A nanobody against a HicB family antitoxin

The target is a type II toxin-antitoxin system HicB family antitoxin from Tissierellia.

Target sequence: MFVVYPAIFLKGFDGGYTVNVPDLDGCLTEGKNLYEAFEMAEDAICSYLFEHYIDKIAFPPASDISNIEIKLDEEEKLIFDLSGSFISYVHANVGEFIKRSENKAVKKTLSIPSYLNEIGISKGVNFSQILQDALKNEFNLS

Starting nanobody, numbered sequentially along the chain: QVQLVETGGGLVQPGGSLRLSCTASGFSVSTFTMTWYRQAPGKQRELVAVIGFNGGLTNYTDSVRGRFTISRDNTKNMVYLQMNSLKPEDTAVYYCNVALGKSWGQGTQVTVSS

Predicted starting complex, target first:
């Protein structure tokens, strides 16, 4: 699951970039240099779209980059250097991000009958793995 | 949730000083360009000061340059505005925000009167 969105890279006077993605309302991040700005933009897009994925909402359509323009008012010119600012496409692998997020461990406090606990301890079972396998089977997940 | 809470305002005589504080939650002030704005009654909100996240470079509007100093404390996740040589024209509600931020706190009132 790959996406591409145009993003606005606004250069700060200290060499960093503020990045916003016009098609993704509220998708805002910063990077201390150009390389980090692209990495942070990819991550911000993934994080934004992960909520759409969880909520089963369609991803917003991407605009054509030619329809996007950087506009800075006089106050914003005190914040950003227009001459160093630019617009670029940013690609993101949302599918890989989803896989990593679904594999993040979460602690659960549960109760089980004492005899099962004692048998499990004596046999050295991995309770967490057994629980994960059982849940995957219950949900018909591979 | 991103939240910004401004404090430190008050009533002060002309020539006096105040230090405003901005407490951020839901993000780190060290990773964003931070700003102070102010809004006087019946006027539009206007930029006052900027501090860059990379290297901490500061900038100010002409009306406050040399009198106000923006700074941040990353360990407390706070941004400050030290205001010296205050004038009646500095009377306003002061707000902090991330650069390009669209969500505003309640602000803190600064009143400079003789």
């Amino acid at each position: 699951m790959f996406v591409v969105y145009p993003a606005i890279f606004l250069k700060g006077f200290d060499g960093g970039y503020t990045v916003n993605v016009p098609d993704l309302d509220g998708c805002l991040t910063e990077g201390k240099n150009l390389y980090e700005a692209f990495e942070m933009a990819e991550d911000a897009i993934c994080s934004y779209l992960f909520e759409h994925y969880i909520d089963k909402i369609a991803f917003p359509p991407a605009s054509d980059i030619s329809n996007i323009e950087i506009k800075l008012d006089e106050e914003e010119k005190l914040i950003f250097d227009l001459s160093g600012s630019f617009i670029s496409y940013v690609h993101a692998n949302v599918g890989e991000f989803i896989k990593r997020s679904e594999n993040k461990a979460v602690k659960k406090t549960l109760s089980i009958p004492s005899y099962l606990n004692e048998i499990g301890i004596s046999k050295g079972v991995n309770f967490s793995q057994i629980l994960q396998d059982a849940l995957k089977n219950e949900f018909n997940l591979s | 949730q991103v939240q910004l809470v401004e404090t430190g305002g008050g009533l002060v005589q002309p020539g006096g000083s105040l230090r405003l504080s901005c407490t951020a939650s839901g993000f780190s002030v060290s990773t964003f360009t931070m700003t102070w704005y102010r809004q006087a009654p019946g006027k539009q909100r206007e930029l006052v000061a900027v501090i860059g996240f990379n290297g901490g470079l500061t900038n100010y509007t002409d009306s406050v340059r040399g009198r106000f100093t923006i700074s941040r404390d990353n360990t407390k996740n706070m941004v400050y505005l030290q205001m010296n040589s205050l004038k009646p024209e500095d009377t306003a509600v002061y707000y902090c925000n991330v650069a390009l931020g669209k969500s505003w706190g309640q602000g803190t009132q600064v009143t400079v009167s003789s």

All structures and binding changes described here are computed predictions, not measurements.

1. The variant with F to Q at binder position 32 is predicted to perform on par with the starting design, which remains the parent. In CDR1, F32 rests against target E30, whereas glutamine only grazes it. This aromatic contact appears to contribute little.

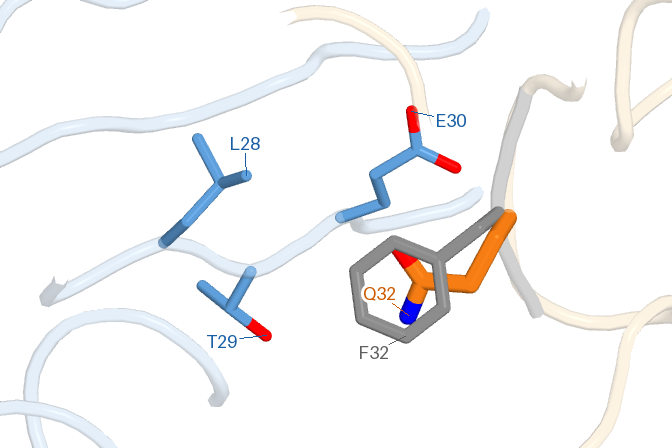
F to Q at position 32 beside target L28, T29 and E30, with the old side chain gray, the new one orange and target residues blue. Only one of the repeated predictions is pictured each time, with dashes for its possible hydrogen bonds; a bond that most other predictions lack is treated as absent in the text.

2. Relative to the parent, T to R at position 33 with V to F at position 50 is predicted to strongly disfavor complex formation. Binder T33 hydrogen-bonds to target E30 through both backbone and side chain, and V50 in CDR2 lies against target I79. The variant cannot be placed reliably, so crowding by either larger residue is only a possible explanation.

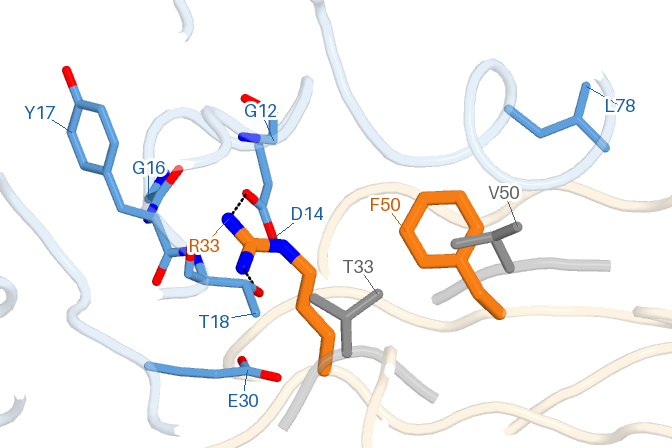
T to R at position 33 and V to F at position 50, with target D14, T18, E30 and L78.

3. With L to V at position 57 and N to H at position 59, the binder is expected to perform like the parent, which is retained. Valine loses leucine's contacts with target F13 and D14, but neighboring binder T58 takes them up. Histidine replaces a hydrogen bond to the target L78 backbone with packing. These exchanges in CDR2 may roughly cancel.

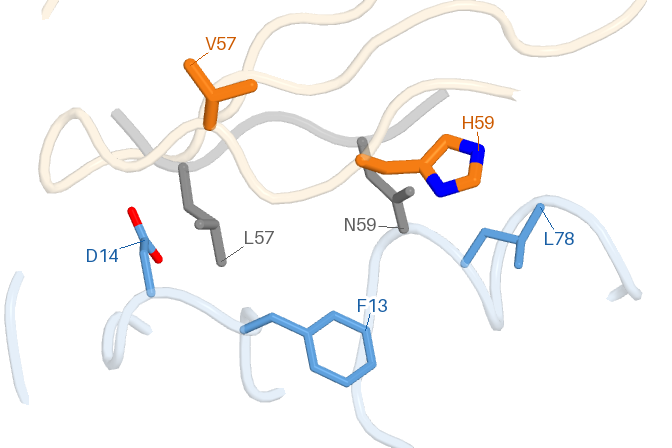
L to V at position 57 and N to H at position 59, with target F13, D14 and L78.

4. For F to R at position 53 with N to Y at position 54, the prediction is no real difference, and the parent stands. Arginine trades the ring's packing for hydrogen bonds and a salt bridge to target E36, while tyrosine keeps bonds to target D14 and K32. The new polar contacts may merely repay the lost packing.

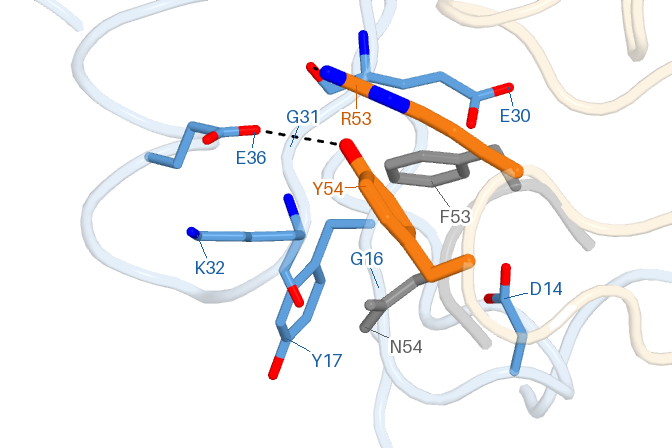
F to R at position 53 and N to Y at position 54, with target D14, E30, K32 and E36.

5. Changing F to I at position 53 and A to V at position 99 helps predicted binding, and this variant becomes the parent. Isoleucine covers less of the target than the ring does, but its backbone bonds to target D14. In CDR3, valine settles against target I79 and F80, hydrophobic residues that alanine scarcely reaches. Either swap could supply the gain.

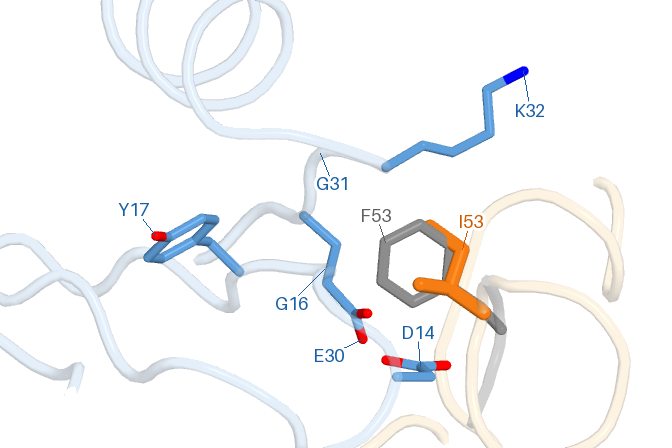
F to I at position 53, with target D14, E30 and K32.

6. Predicted affinity for N to Y at position 54 with N to F at position 59 shows a large decline from the parent. Tyrosine gives up the hydrogen bonds to target D14 and gains one to target E36, while phenylalanine loses the bond to target L78. Variant 3 tolerates the latter loss, and variant 4 tolerates a tyrosine that still bonds to target D14. Separation from that aspartate, or the bulk of binder F59, may therefore be responsible.

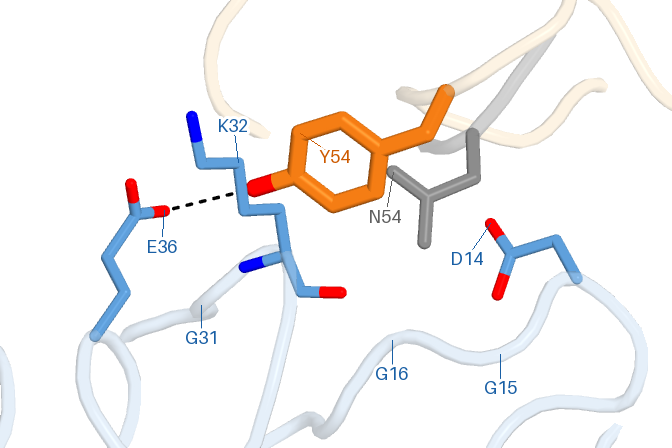
N to Y at position 54, with target D14, K32 and E36.

7. The variant with T to S at position 31 and I to S at position 53 is predicted to perform better than the parent, and replaces it. Binder position 31 hardly meets the target with either residue. Binder S53 keeps the backbone bond to target D14 and exchanges packing on target K32 for a hydrogen bond to target E30. A small hydroxyl plausibly suits this acidic site, although the swap is not tested alone.

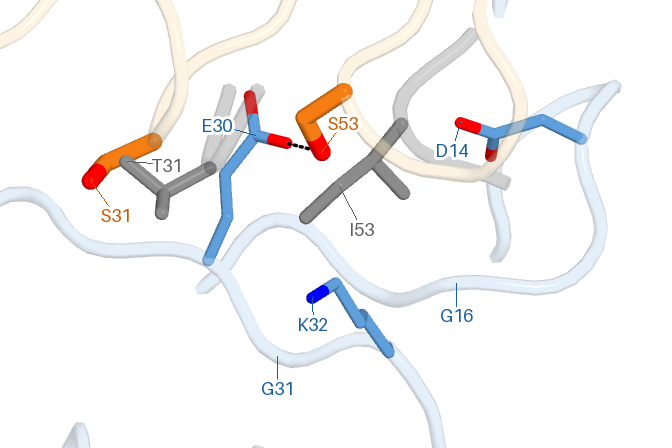
T to S at position 31 and I to S at position 53, with target D14, E30 and K32.

8. Relative to the parent, K to S at position 102 seems to leave modelled complex formation unaffected, and is not adopted. The salt bridge from CDR3 to target D25 disappears, and serine finds no lasting partner. Such ion pairs often yield little because water competes for both charges.

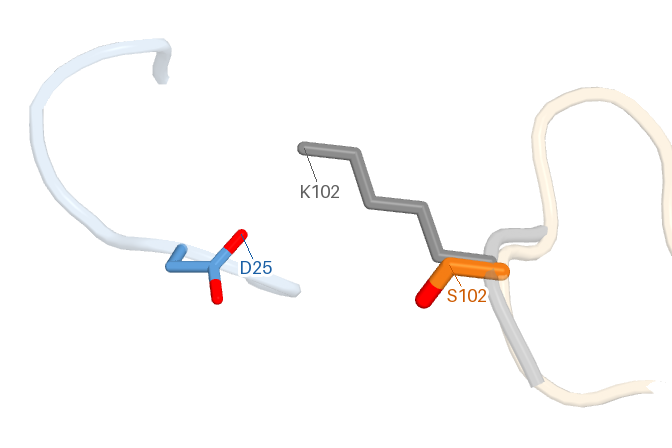
K to S at position 102, with target D25.

9. With T to K at position 33 and T to F at position 35, the binder is predicted to fall far below the parent. Lysine forms a salt bridge with target D14 and phenylalanine reaches target I79, but the binder shifts. The hydrogen bonds from position 33 to target E30 are lost, as is the packing of binder F32. The new contacts apparently cannot make up for displacing CDR1.

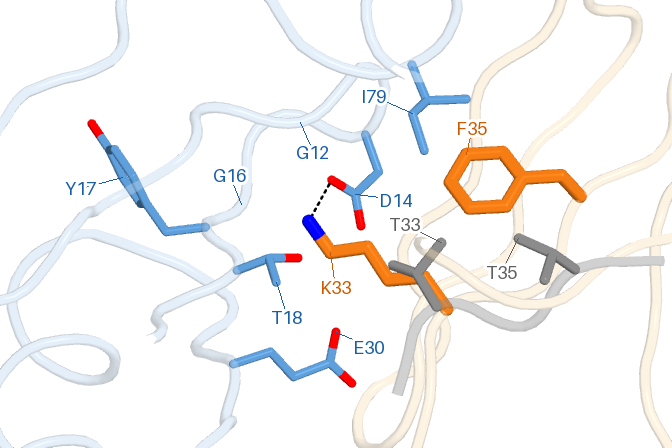
T to K at position 33 and T to F at position 35, with target D14, E30 and I79.

10. For F to K at position 32 with L to F at position 100, the prediction is much weaker binding. Lysine loses the ring's packing against target T29 and E30. Binder F100 keeps leucine's contacts with target L28 and F80 and adds target L10 and T18. Since an earlier parent tolerates glutamine at position 32, the new charge or crowding at position 100 may matter more than the missing ring.

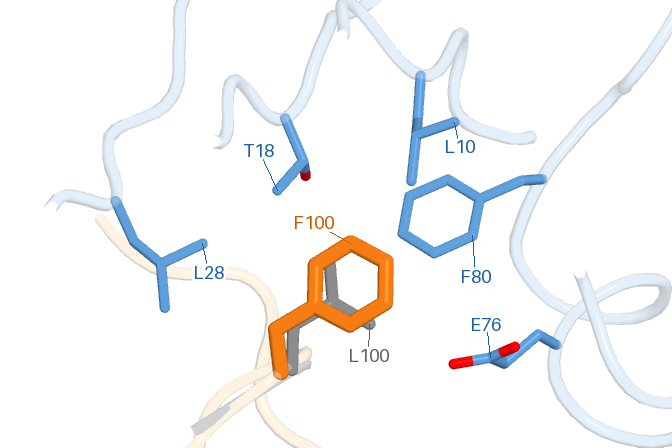
L to F at position 100, with target L10, T18, L28 and F80.

11. Changing G to S at position 52 and N to D at position 59 severely hurts predicted binding. In the parent, G52 lies at the edge of contact with target F13 and D14, and binder N59 bonds to the target L78 backbone. Aspartate adds charge and lacks asparagine's hydrogen-bond donor, but with no dependable model of this complex the cause stays open.

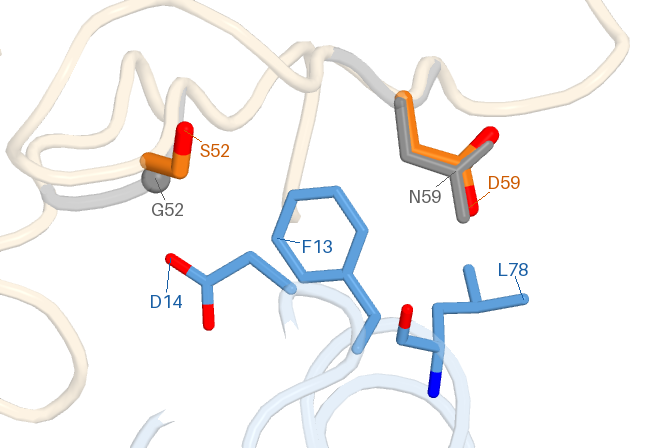
G to S at position 52 and N to D at position 59, overlaid on the parent's pose, with target F13, D14 and L78.

12. Computed affinity for L to F at position 57 with V to I at position 99 drops sharply from the parent. Both larger residues keep their partners: target F13 and D14 for the first, target I79 and F80 for the second. Binder V50 loses target F13, and binder S53 its backbone bond to target D14. Crowding is possible, but these modest changes do not explain so large a drop.

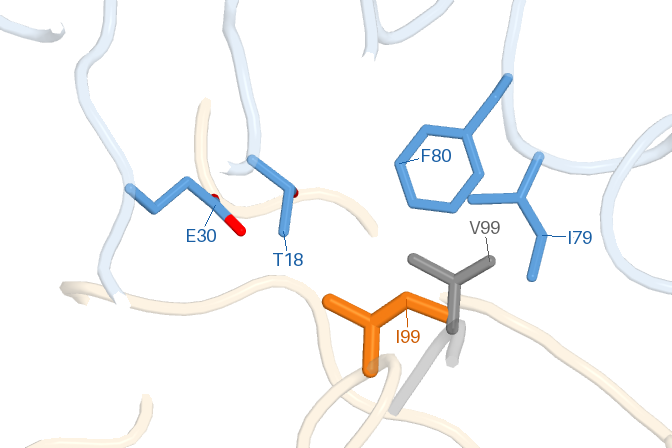
V to I at position 99, with target T18, I79 and F80.

13. The variant with L to V at position 100 is predicted to perform worse than the parent. Valine still touches target L28 and F80, but binder N54 loses its bond to target K32, and the apparently dispensable salt bridge to target D25 opens. Leucine's longer reach may let the whole interface seat better.

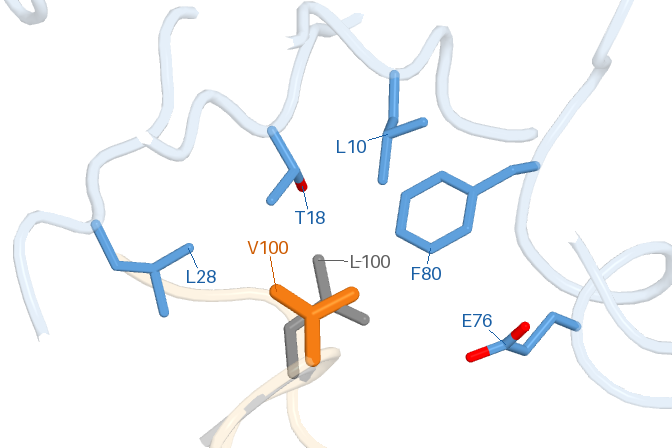
L to V at position 100, with target L28 and F80.

14. Relative to the parent, S to V at position 31 with S to D at position 53 seems to disfavor the modelled complex. Binder position 31 remains peripheral. Aspartate loses serine's hydrogen bond to target E30 and sets a negative charge near both target D14 and E30, making repulsion the likely cause.

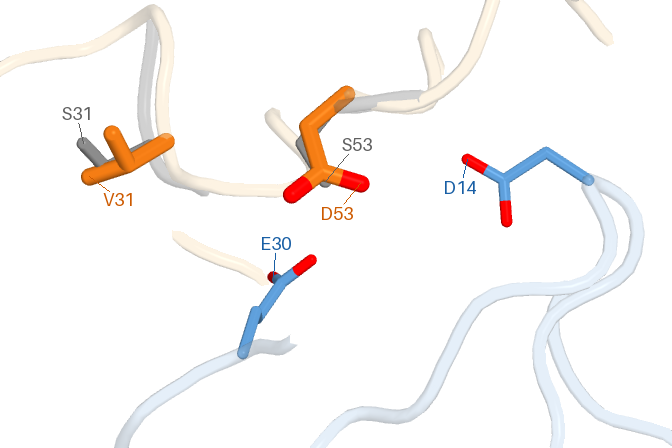
S to V at position 31 and S to D at position 53, with target D14 and E30.

15. With T to H at position 35 and K to S at position 102, the binder is expected to underperform the parent by a wide margin. No reliable bound arrangement emerges. Because the second swap is neutral alone, suspicion falls on histidine. Binder T35 only brushes target I79, and this result and variant 9 together suggest that a ring fits poorly there.

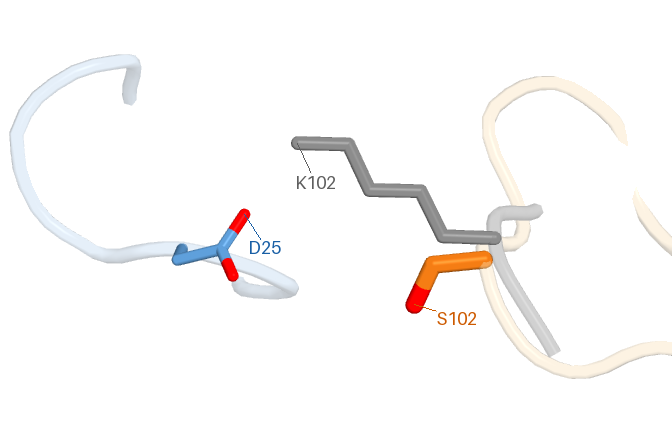
K to S at position 102, overlaid on the parent's pose, with target D25.

16. For G to W at position 52, the prediction is better binding, and the variant becomes the parent. Where glycine makes almost no contact, tryptophan spans target F13, D14, L78 and I79 and hydrogen-bonds to the backbone of the last. Filling this space between a target loop and helix appears to outweigh the loss of the same two contacts as in variant 12.

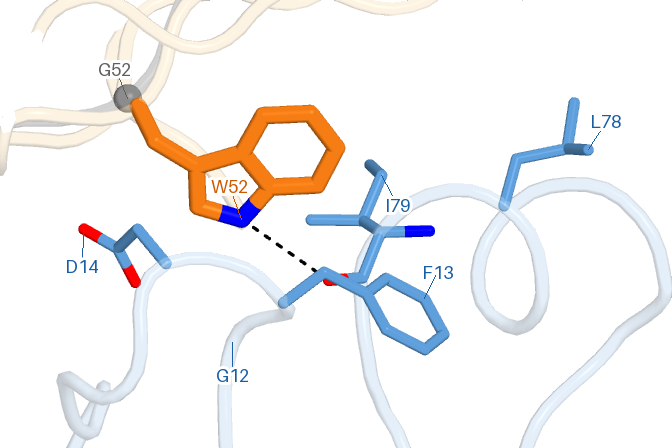
G to W at position 52, with target F13, D14, L78 and I79.

17. Changing W to Y at position 52 and S to H at position 53 hurts predicted binding. Tyrosine keeps the bond to target I79 and gains target G12, but no longer reaches target L78. Histidine leans on target K32 instead of bonding to target E30. Either loss could account for the decline.

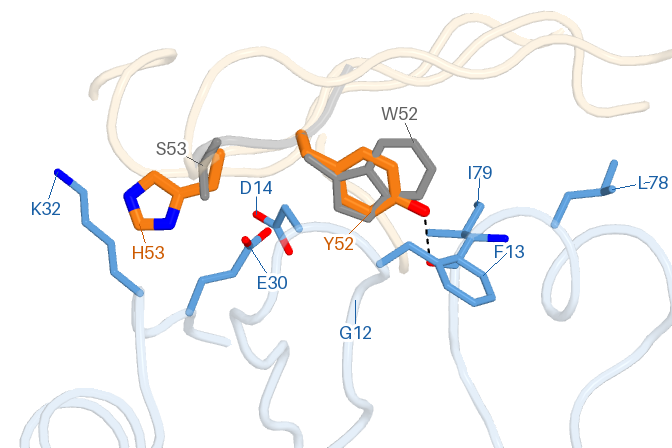
W to Y at position 52 and S to H at position 53, with target F13, E30, K32, L78 and I79.

The best design is variant 16, which carries S31, W52, S53 and V99. Its interface is modelled with confidence, and it is predicted to bind far better than the starting nanobody.

Final sequence: QVQLVETGGGLVQPGGSLRLSCTASGFSVSSFTMTWYRQAPGKQRELVAVIWSNGGLTNYTDSVRGRFTISRDNTKNMVYLQMNSLKPEDTAVYYCNVVLGKSWGQGTQVTVSS

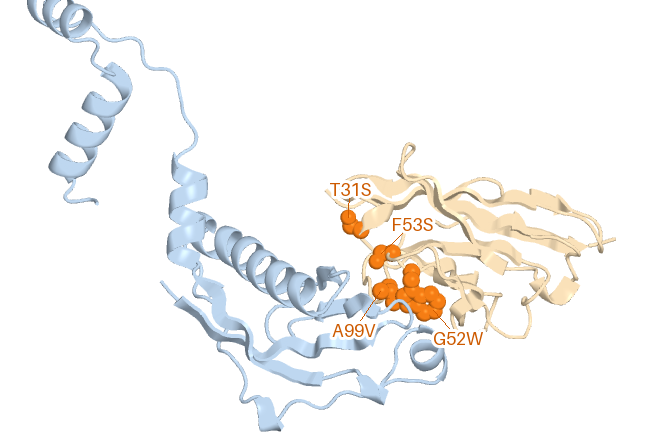
The final complex, with the target pale blue, the binder pale orange and side chains that differ from the start as orange spheres.

The predictions favor a binder that covers this target's hydrophobic residues and offers neutral hydrogen bonds to its acidic ones. The clearest single gain is tryptophan at binder position 52, bridging target F13 and the helix bearing L78 and I79. Medium aliphatic side chains, binder L47, V50, V99 and L100, complete the cover of target L28, L78, I79 and F80. Small polar residues, binder T33, S53 and N54, engage target E30 and D14, while the salt bridge from binder K102 appears optional.

The predictions disfavor shortening binder L100. On the less certain evidence of paired swaps, they also argue against acidic residues at binder positions 53 and 59, long basic residues at 33, rings at 35, and more bulk than valine at 99 or leucine at 100.